# Side-chain substitutions in a nanobody against a Knr4/Smi1-like domain

An acidic protein surface with nonpolar patches poses a double problem for a binder. Covering hydrophobic side chains is favorable, but any carboxylate covered along with them loses water and needs new hydrogen-bond partners. The target here, a Knr4/Smi1-like domain-containing protein from Alteromonadales, presents such a mixture across its helices and loops. Structures and effects on binding all come from computation, and nothing has been tested at the bench.

Target sequence: METMNLYQSFVEKFAQSTATASISELESVESTLKAELPGSYKNFIASFGATHNPTLLDVTVETDSDLSDLNEFVQVSNFVKFNEMYWSGGMPRTVYAFATDCSGNAFCFELSSDIGEVFLYDTDFNELESLELTFDQLLGEYLSLVGV

Starting nanobody (VHH) sequence: EVQLQASGGGFVQPGGSLRLSCAASGYTFKGLSMGWFRQAPGKEREFVSAIGSRSRRATYYADSVKGRFTISRDNSKNTVYLQMNSLRAEDTATYYCAPAIYLDGEWYEWYSDYWGQGTQVTVSS

Folding the sequences together gives this model.
């Protein structure tokens, strides 16, 4: 299966708006973080922007999923400032947020890796948990929820 | 790389039962939807069944197997199962397990590089 079909399907199903971003903005984030962003994430953002996906909450509730809703990608222009807020609030500095759920919990990648393993930082309990999914797999799981 | 090992096939008479297992080595698949697919000689590979990881009771079946086959999973053993009852000659195929994705109304396997050997099911008198 082609990853562009995956991304296009996710956007068509769930995205209601987007904030565009350039490759140079993504490279600026990488330079500031001194880390490589996952290639899959960069490909998604370069093609579709940082999307806002407000209907995903309804899907996760209706299917009784334990997967948090991928409500909104962090805008690339505010990426570093957004993460400074979460780090100051207690998020481990070994990860950085790339999206949030509707409650403000953070979907994160690890600074030390570019393979795109996704973690969820729960702001209420200050807990970090691996979702045991890569970025592409996470998007695919949301699509599979609607397969009912 | 992740390896998927399907097992439990065999020869059985019509009306019989078999239970297939699919164990993953390497990474855990507890976060992924998983599926069974089959291919008979001279035919296209087809979807049999899928089970979700992130929604309650999310199981899916091809029309040809509904009511006869039951998919389940045991995440502590990183294993997916297919209970096949009331087997028919047309169920004869090699059965494969793979991560599954639902896209545009259909179930597909993905990460095809991770497919191990399938397991042969032969239903014959």
């Amino acid at each position: 299966m082609e990853t562009m079909n995956l991304y296009q399907s996710f956007v068509e199903k769930f995205a209601q708006s987007t904030a565009t971003a350039s490759i140079s903005e993504l490279e600026s984030v990488e330079s500031t973080l001194k880390a490589e962003l996952p290639g899959s994430y960069k490909n998604f953002i370069a093609s579709f922007g940082a999307t806002h996906n407000p209907t995903l909450l309804d899907v996760t509730v209706e299917t009784d999923s334990d997967l948090s809703d991928l409500n909104e990608f962090v805008q690339v222009s505010n990426f570093v400032k957004f993460n400074e807020m979460y780090w100051s609030g207690g998020m481990p500095r070994t990860v950085y947020a790339f999206a949030t759920d509707c409650s403000g919990n953070a979907f994160c990648f690890e600074l030390s890796s570019d393979i795109g393993e996704v973690f969820l930082y729960d702001t209420d309990f200050n807990e970090l948990e691996s979702l045991e999914l890569t970025f592409d797999q996470l998007l695919g799981e949301y699509l599979s929820l609607v397969g009912v | 790389e992740v390896q998927l090992q399907a097992s439990g096939g065999g020869f059985v008479q019509p009306g019989g039962s078999l239970r297939l297992s699919c164990a993953a080595s390497g990474y855990t698949f507890k976060g992924l939807s998983m599926g069974w697919f089959r291919q008979a000689p001279g035919k296209e590979r087809e979807f049999v069944s899928a089970i979700g990881s992130r929604s309650r009771r999310a199981t899916y079946y091809a029309d040809s197997v509904k009511g006869r086959f039951t998919i389940s999973r045991d995440n502590s053993k990183n294993t997916v199962y297919l209970q096949m009852n009331s087997l028919r000659a047309e169920d004869t195929a090699t059965y494969y397990c793979a991560p599954a994705i639902y896209l545009d109304g259909e179930w597909y396997e993905w990460y095809s590089d991770y497919w191990g050997q399938g397991t042969q099911v032969t239903v014959s008198s």

Numbering is sequential along each chain and follows no antibody scheme. Each trial modifies the current lead, the best design to that point, and is compared with it.

## CDR1, CDR3 and the target helix around Glu141

Trial 1. With S33A, Y102F and Y111S present, the binder's hold is predicted to loosen greatly. In the starting design, binder Ser33 hydrogen-bonds to target Glu141 through both backbone and side chain. Binder Tyr102 packs against target Ser144 and Gly147, its backbone bonding to Ser144, and binder Tyr111 rests on target Gln137. The variant has no reliable pose. Losing the hydroxyl beside Glu141 is one plausible cause, though no substitution is isolated.

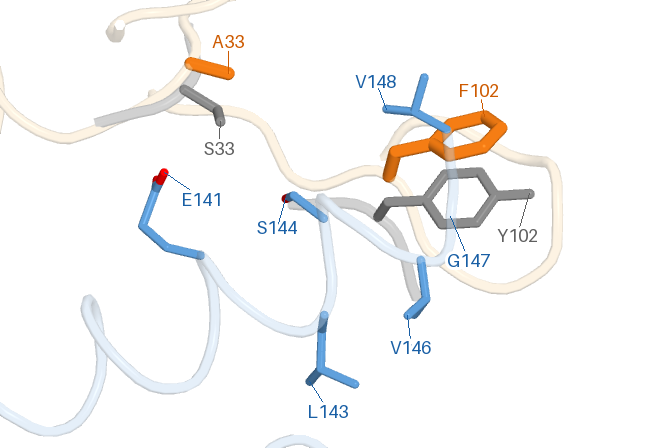
Y102F and S33A near target Glu141, Ser144 and Gly147, with old side chains gray, new ones orange and target residues blue. In every panel, a dashed line is a polar contact in that particular model; the discussion ignores those that don't recur across predictions.

Trial 2 combines T28R, S33H and Y102S, and binding is probably far weaker. Binder Thr28 only grazes target Glu132, so it has little to lose. Histidine at 33 can donate a hydrogen bond but is much bulkier than serine, and serine at 102 removes an aromatic surface. No dependable pose emerges to separate these effects.

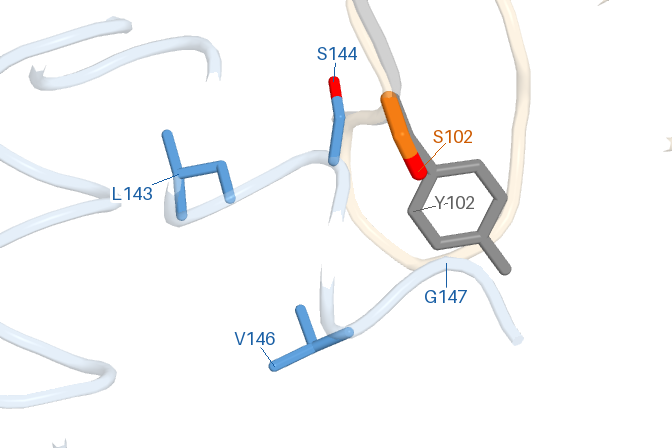
Y102S laid onto the earlier design's pose, near target Leu143, Ser144 and Gly147.

Trial 3 assesses S33V alone, and its predicted binding is much weaker than the current lead's. The pose again becomes uncertain. Valine is small but cannot hydrogen-bond through its side chain, which suggests that target Glu141 needs a compact donor at this CDR1 position.

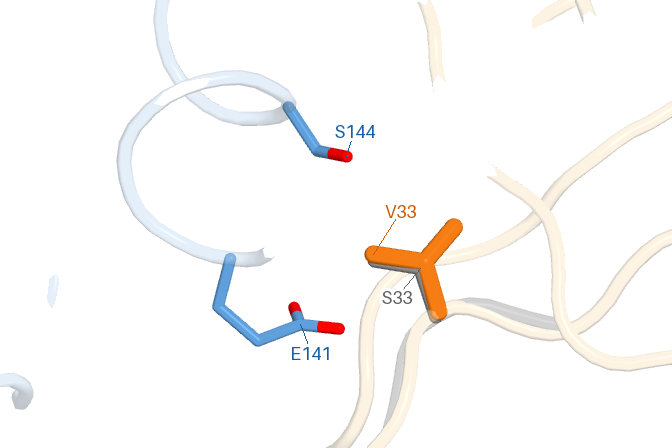
S33V laid onto the earlier design's pose, beside target Glu141 and Ser144.

Trial 4. The Y111R form is predicted to grip much less tightly. The CDR3 ring that rests on target Gln137 gives way to a flexible cation, and the binder cannot be placed with confidence. Positive charge near target Asp136 is apparently no guarantee of benefit.

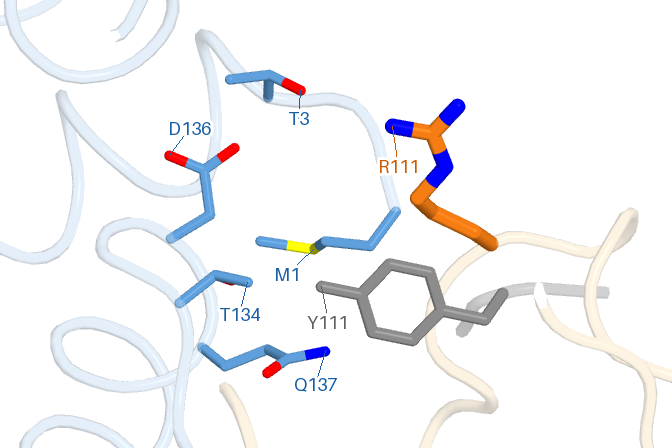
Y111R near target Met1, Asp136 and Gln137.

Trial 5. Given T28L, S33A and Y111W together, the hold is expected to slacken sharply, with no settled pose. Tryptophan keeps an aromatic face available for target Gln137, and binder position 28 is peripheral. Alanine again removes the hydroxyl that serves target Glu141, a likely but unproven source of the loss.

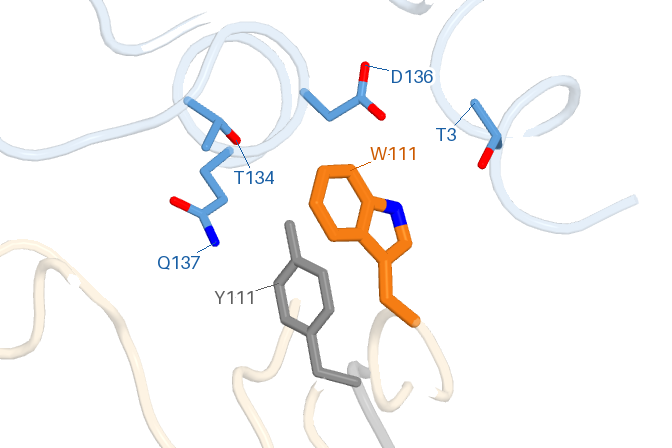
Y111W near target Asp136 and Gln137.

Trial 6 introduces Y102D, L103I and Y111I, and binding is probably much looser. Binder Leu103 originally packs against target Met1 and Leu143. Isoleucine changes that shape, aspartate at 102 brings charge to an uncharged helix end, and the ring at 111 disappears. Without a trustworthy pose, the cause remains open.

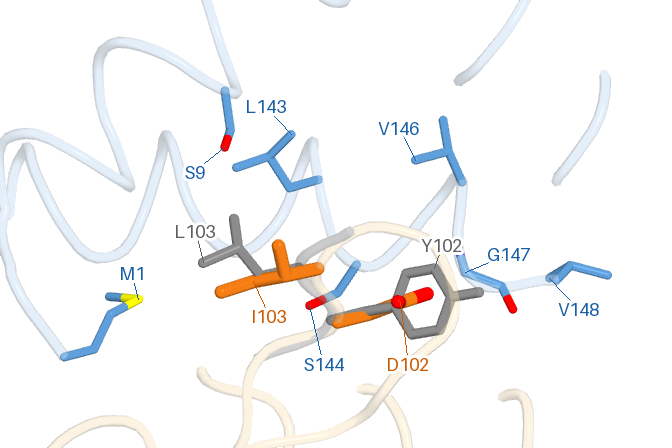
Y102D and L103I laid onto the earlier design's pose, near target Met1, Leu143, Ser144 and Gly147.

Trial 7 examines Y111K, whose computed binding is on par with the current lead's. Lysine gives up the packing on target Gln137 and merely brushes target Met1, while binder Ser53 gains a hydrogen bond to target Glu141. The ring at 111 thus seems dispensable, although the contacts do not explain why lysine is tolerated and arginine is not. The starting design remains the current lead.

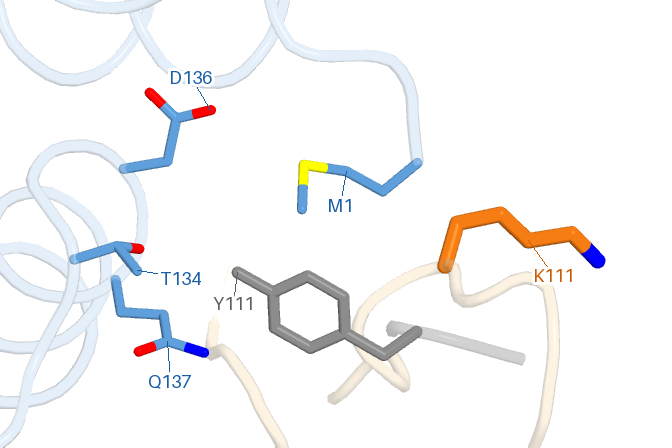
Y111K near target Met1, Asp136 and Gln137.

## CDR2 and the target's Glu132 loop

Trial 8. The G31T form is predicted to grip more tightly. Binder Gly31, in CDR1, only skims the target loop from Leu131 to Leu133, along with Glu141. Threonine hydrogen-bonds to the backbone of target Glu132 and packs on target Leu133, matching a polar backbone and a nonpolar neighbor with one short side chain. Binder Ser53 also gains a bond to target Glu141.

These gains appear to outweigh the loss of binder Lys30's packing on target Glu132 and of the backbone bonds from binder Arg54 and Tyr102 to target Asp66 and Ser144, respectively. G31T is carried forward.

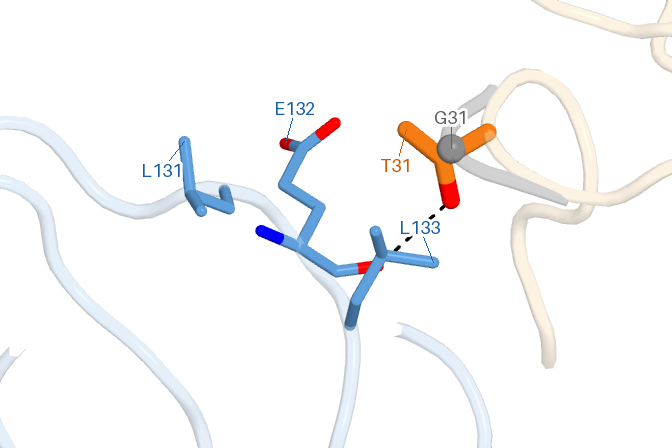
G31T beside target Leu131, Glu132 and Leu133.

Trial 9. With S53F, R57E and D104G in place, the hold is predicted to weaken greatly. Glycine removes the binder's Asp104 charge from near target Glu12, and binder Arg57 has no steady contact to lose. Phenylalanine, however, replaces the CDR2 hydroxyl bonded to target Glu141 with a large ring. Crowding there is possible, but the pose is too uncertain to tell.

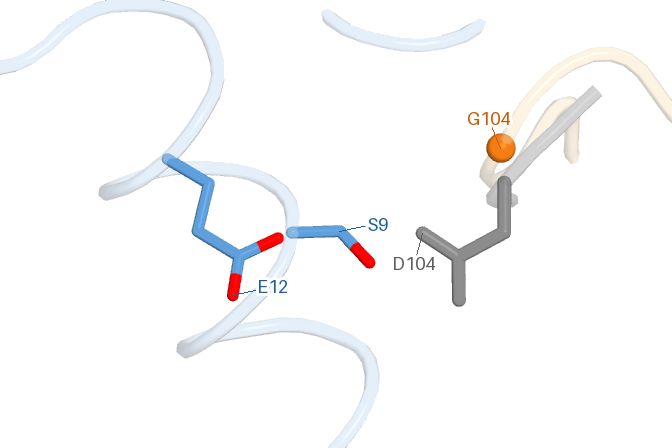
D104G near target Ser9 and Glu12.

Trial 10 brings S53I, R57L and Y111E, and binding is probably looser. Binder Ile53 trades a hydrogen bond to target Glu141 for a glancing contact, while position 57 stays unengaged. Binder Glu111 bonds to target Gln137, which the tyrosine only grazes in the current lead, and binder Arg54 and Ser55 gain contacts. These additions do not compensate, perhaps because the variant also becomes more negative opposite an acidic surface.

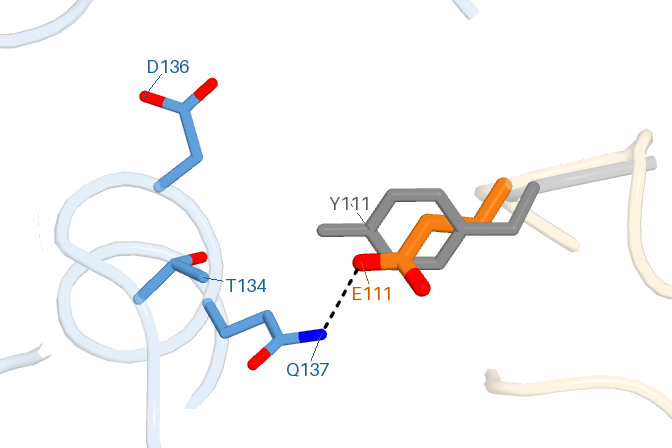
Y111E near target Asp136 and Gln137.

Trial 11 tests L32Y, for which modelled binding is far weaker than the current lead's. Binder Leu32 packs against target Leu133 and Gln137, between the loop and the helix. Tyrosine yields no credible pose, suggesting that this space suits a compact aliphatic group better than a long, rigid ring.

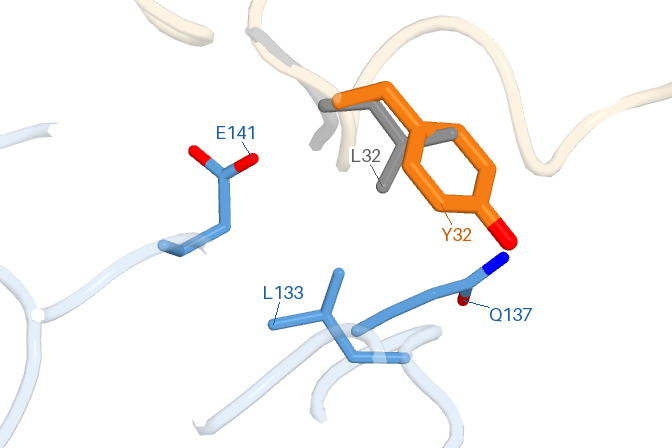
L32Y laid onto the earlier design's pose, near target Leu133, Gln137 and Glu141.

Trial 12. The form bearing S33D, S53P and E109R is expected to grip far less tightly, and its placement is unresolved. Binder Glu109 makes no steady contact, but both serines bond to target Glu141. Aspartate would confront that carboxylate with like charge, and proline offers no donor, so these two are the likelier causes.

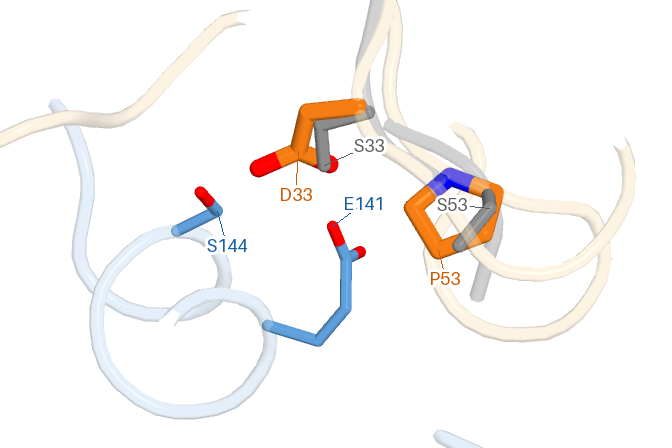
S33D and S53P laid onto the earlier design's pose, beside target Glu141 and Ser144.

## The target's N- and C-terminal helices

Trial 13. With L103F, the hold is predicted to loosen markedly. In the current lead, binder Leu103 lightly touches target Asn5, Leu6, Ser9 and Leu143. Phenylalanine instead packs on target Met1, as does binder Ile101, and binder Arg54 gains a bond to the backbone of target Leu131. These contacts do not account for so large a loss.

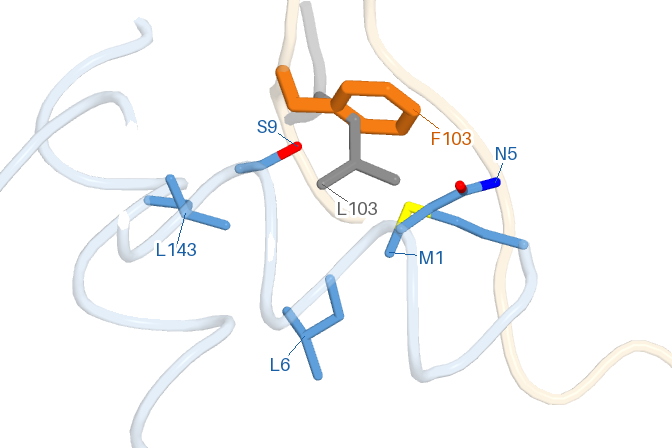
L103F near target Met1, Asn5, Leu6, Ser9 and Leu143.

Trial 14 combines S33T, G52L and R56H, and binding is probably tighter. Binder Thr33 keeps the backbone and side-chain bonds to target Glu141 and adds packing on target Ser144, consistent with the need for a compact donor. Binder Leu52 covers target Ser144, Leu145 and Val148, where glycine has no steady contact, plausibly burying nonpolar surface. Binder His56 only grazes target Asp64, much as arginine does.

Binder Ser53 loses its bond to target Glu141, while binder Arg54 packs on that glutamate and forms backbone bonds to target Ser65 and Asp66. No substitution can be credited alone, and all three enter the current lead.

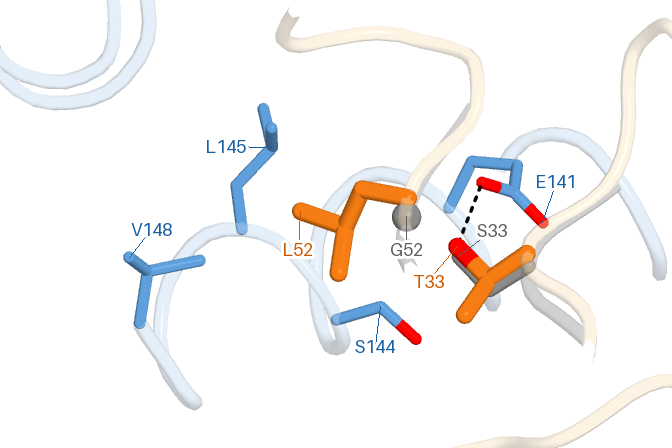
S33T and G52L against target Glu141, Ser144, Leu145 and Val148.

Trial 15 assesses I101Y, Y102A and Y108V, and predicted binding is stronger than the current lead's. At binder position 101, packing shifts from target Met1 to Leu6 and persists on target Gly140, whose lack of a side chain may let a ring lie close. Binder Ala102 gives up tyrosine's packing on target Val146, keeps Gly147 and restores the backbone bond to Ser144. Position 108 makes no steady contact either way.

Binder His56, Leu103 and Trp107 gain packing on target Asp64, Asn5 and Val148, respectively, while binder Trp110 leaves target Met1 and binder Tyr111 stops packing on target Gln137. CDR3 appears to reseat as a unit, and all three substitutions are retained.

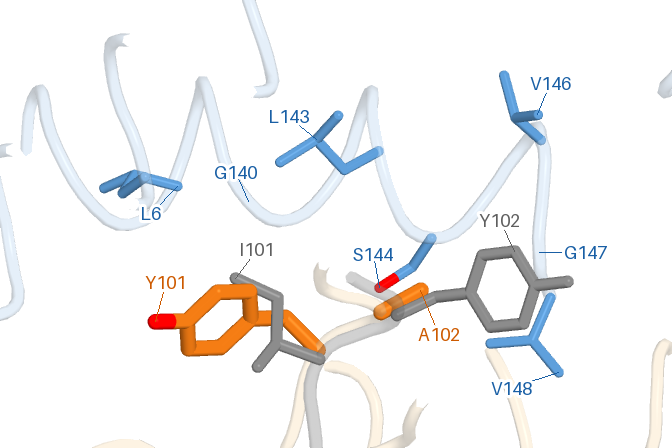
I101Y and Y102A near target Leu6, Gly140, Ser144 and Gly147.

Trial 16. The form with L52A, D104N and Y111W is computed to grip much less tightly. Binder Ala52 abandons the packing on target Ser144 and Leu145. Binder Asn104 removes the like-charge pairing with target Glu12 but loses the bond to target Ser9, and binder Trp111 loses tyrosine's hydrogen bond to target Gln137. Binder Ala102's backbone bond and Arg54's packing on target Glu141 also lapse. A new bond from binder Tyr60 to the backbone of target Ser144 seems insufficient against these combined losses.

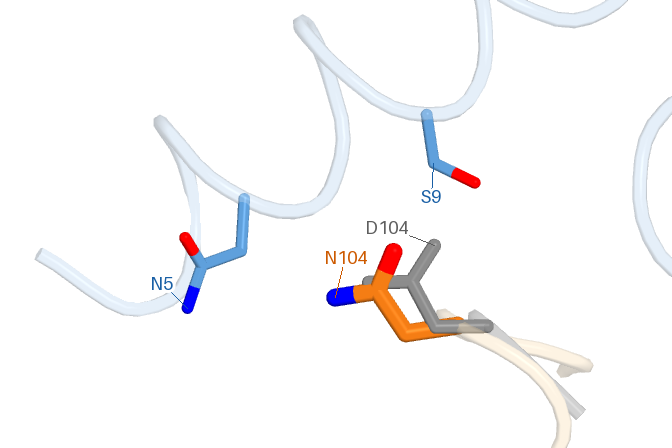
D104N near target Asn5 and Ser9.

Trial 17. Given T31H, Y101I and A102Q, the hold is expected to loosen greatly. Binder His31 still packs on the target loop but bonds to the Glu132 side chain instead of its backbone. Binder Ile101 exchanges target Leu6 for Met1 and Leu143, and binder Gln102 loses the backbone bond to target Ser144. Binder Leu103, Asp104 and Trp107 also lose contacts, suggesting that CDR3 sits less well, though the three effects are not separated.

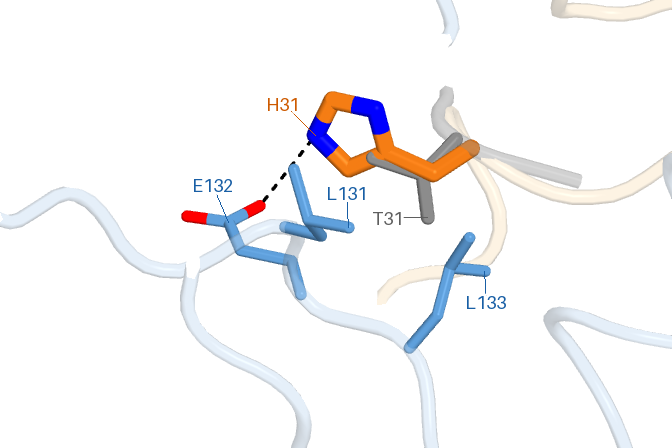
T31H beside target Leu131, Glu132 and Leu133.

## The interface as a whole

The best design is that of trial 15, carrying G31T, S33T, G52L, R56H, I101Y, Y102A and Y108V. Its interface is modelled with confidence, and its predicted binding is far stronger than the starting design's.

Final sequence: EVQLQASGGGFVQPGGSLRLSCAASGYTFKTLTMGWFRQAPGKEREFVSAILSRSHRATYYADSVKGRFTISRDNSKNTVYLQMNSLRAEDTATYYCAPAYALDGEWVEWYSDYWGQGTQVTVSS

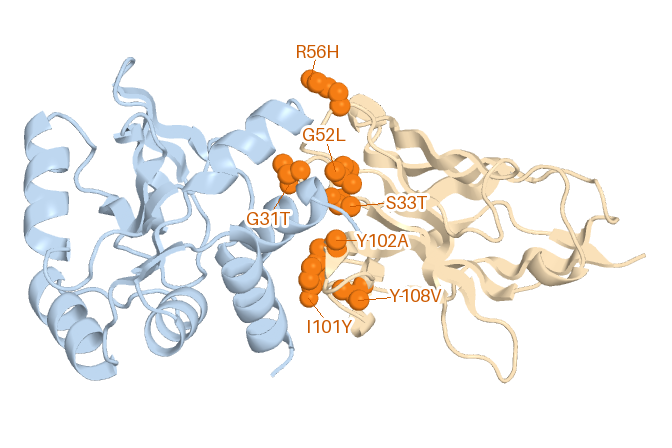
The final complex, with the target pale blue, the binder pale orange and side chains that differ from the start as orange spheres.

In CDR1, the predictions favor a small hydroxyl side chain at 33 for target Glu141, threonine at 31 for the Glu132 backbone and Leu133, and leucine at 32. In CDR2, they favor a design with Leu52 covering target Leu145, while the retained Arg54 forms a backbone bond and a salt bridge with target Asp66.

In CDR3, the favored combination is an aromatic residue at 101, over target Leu6 and Gly140, with a small one at 102 whose backbone bonds to target Ser144. The unchanged Trp107 and Trp110 supply further packing, and Asp104 and Tyr111 bond to target Ser9 and Gln137.

The predictions disfavor valine at binder position 33, tyrosine at 32, phenylalanine at 103 and arginine at 111. On the weaker evidence of combined substitutions, they also argue against bulky or acidic residues at 33 and nonpolar ones at 53, both of which face target Glu141.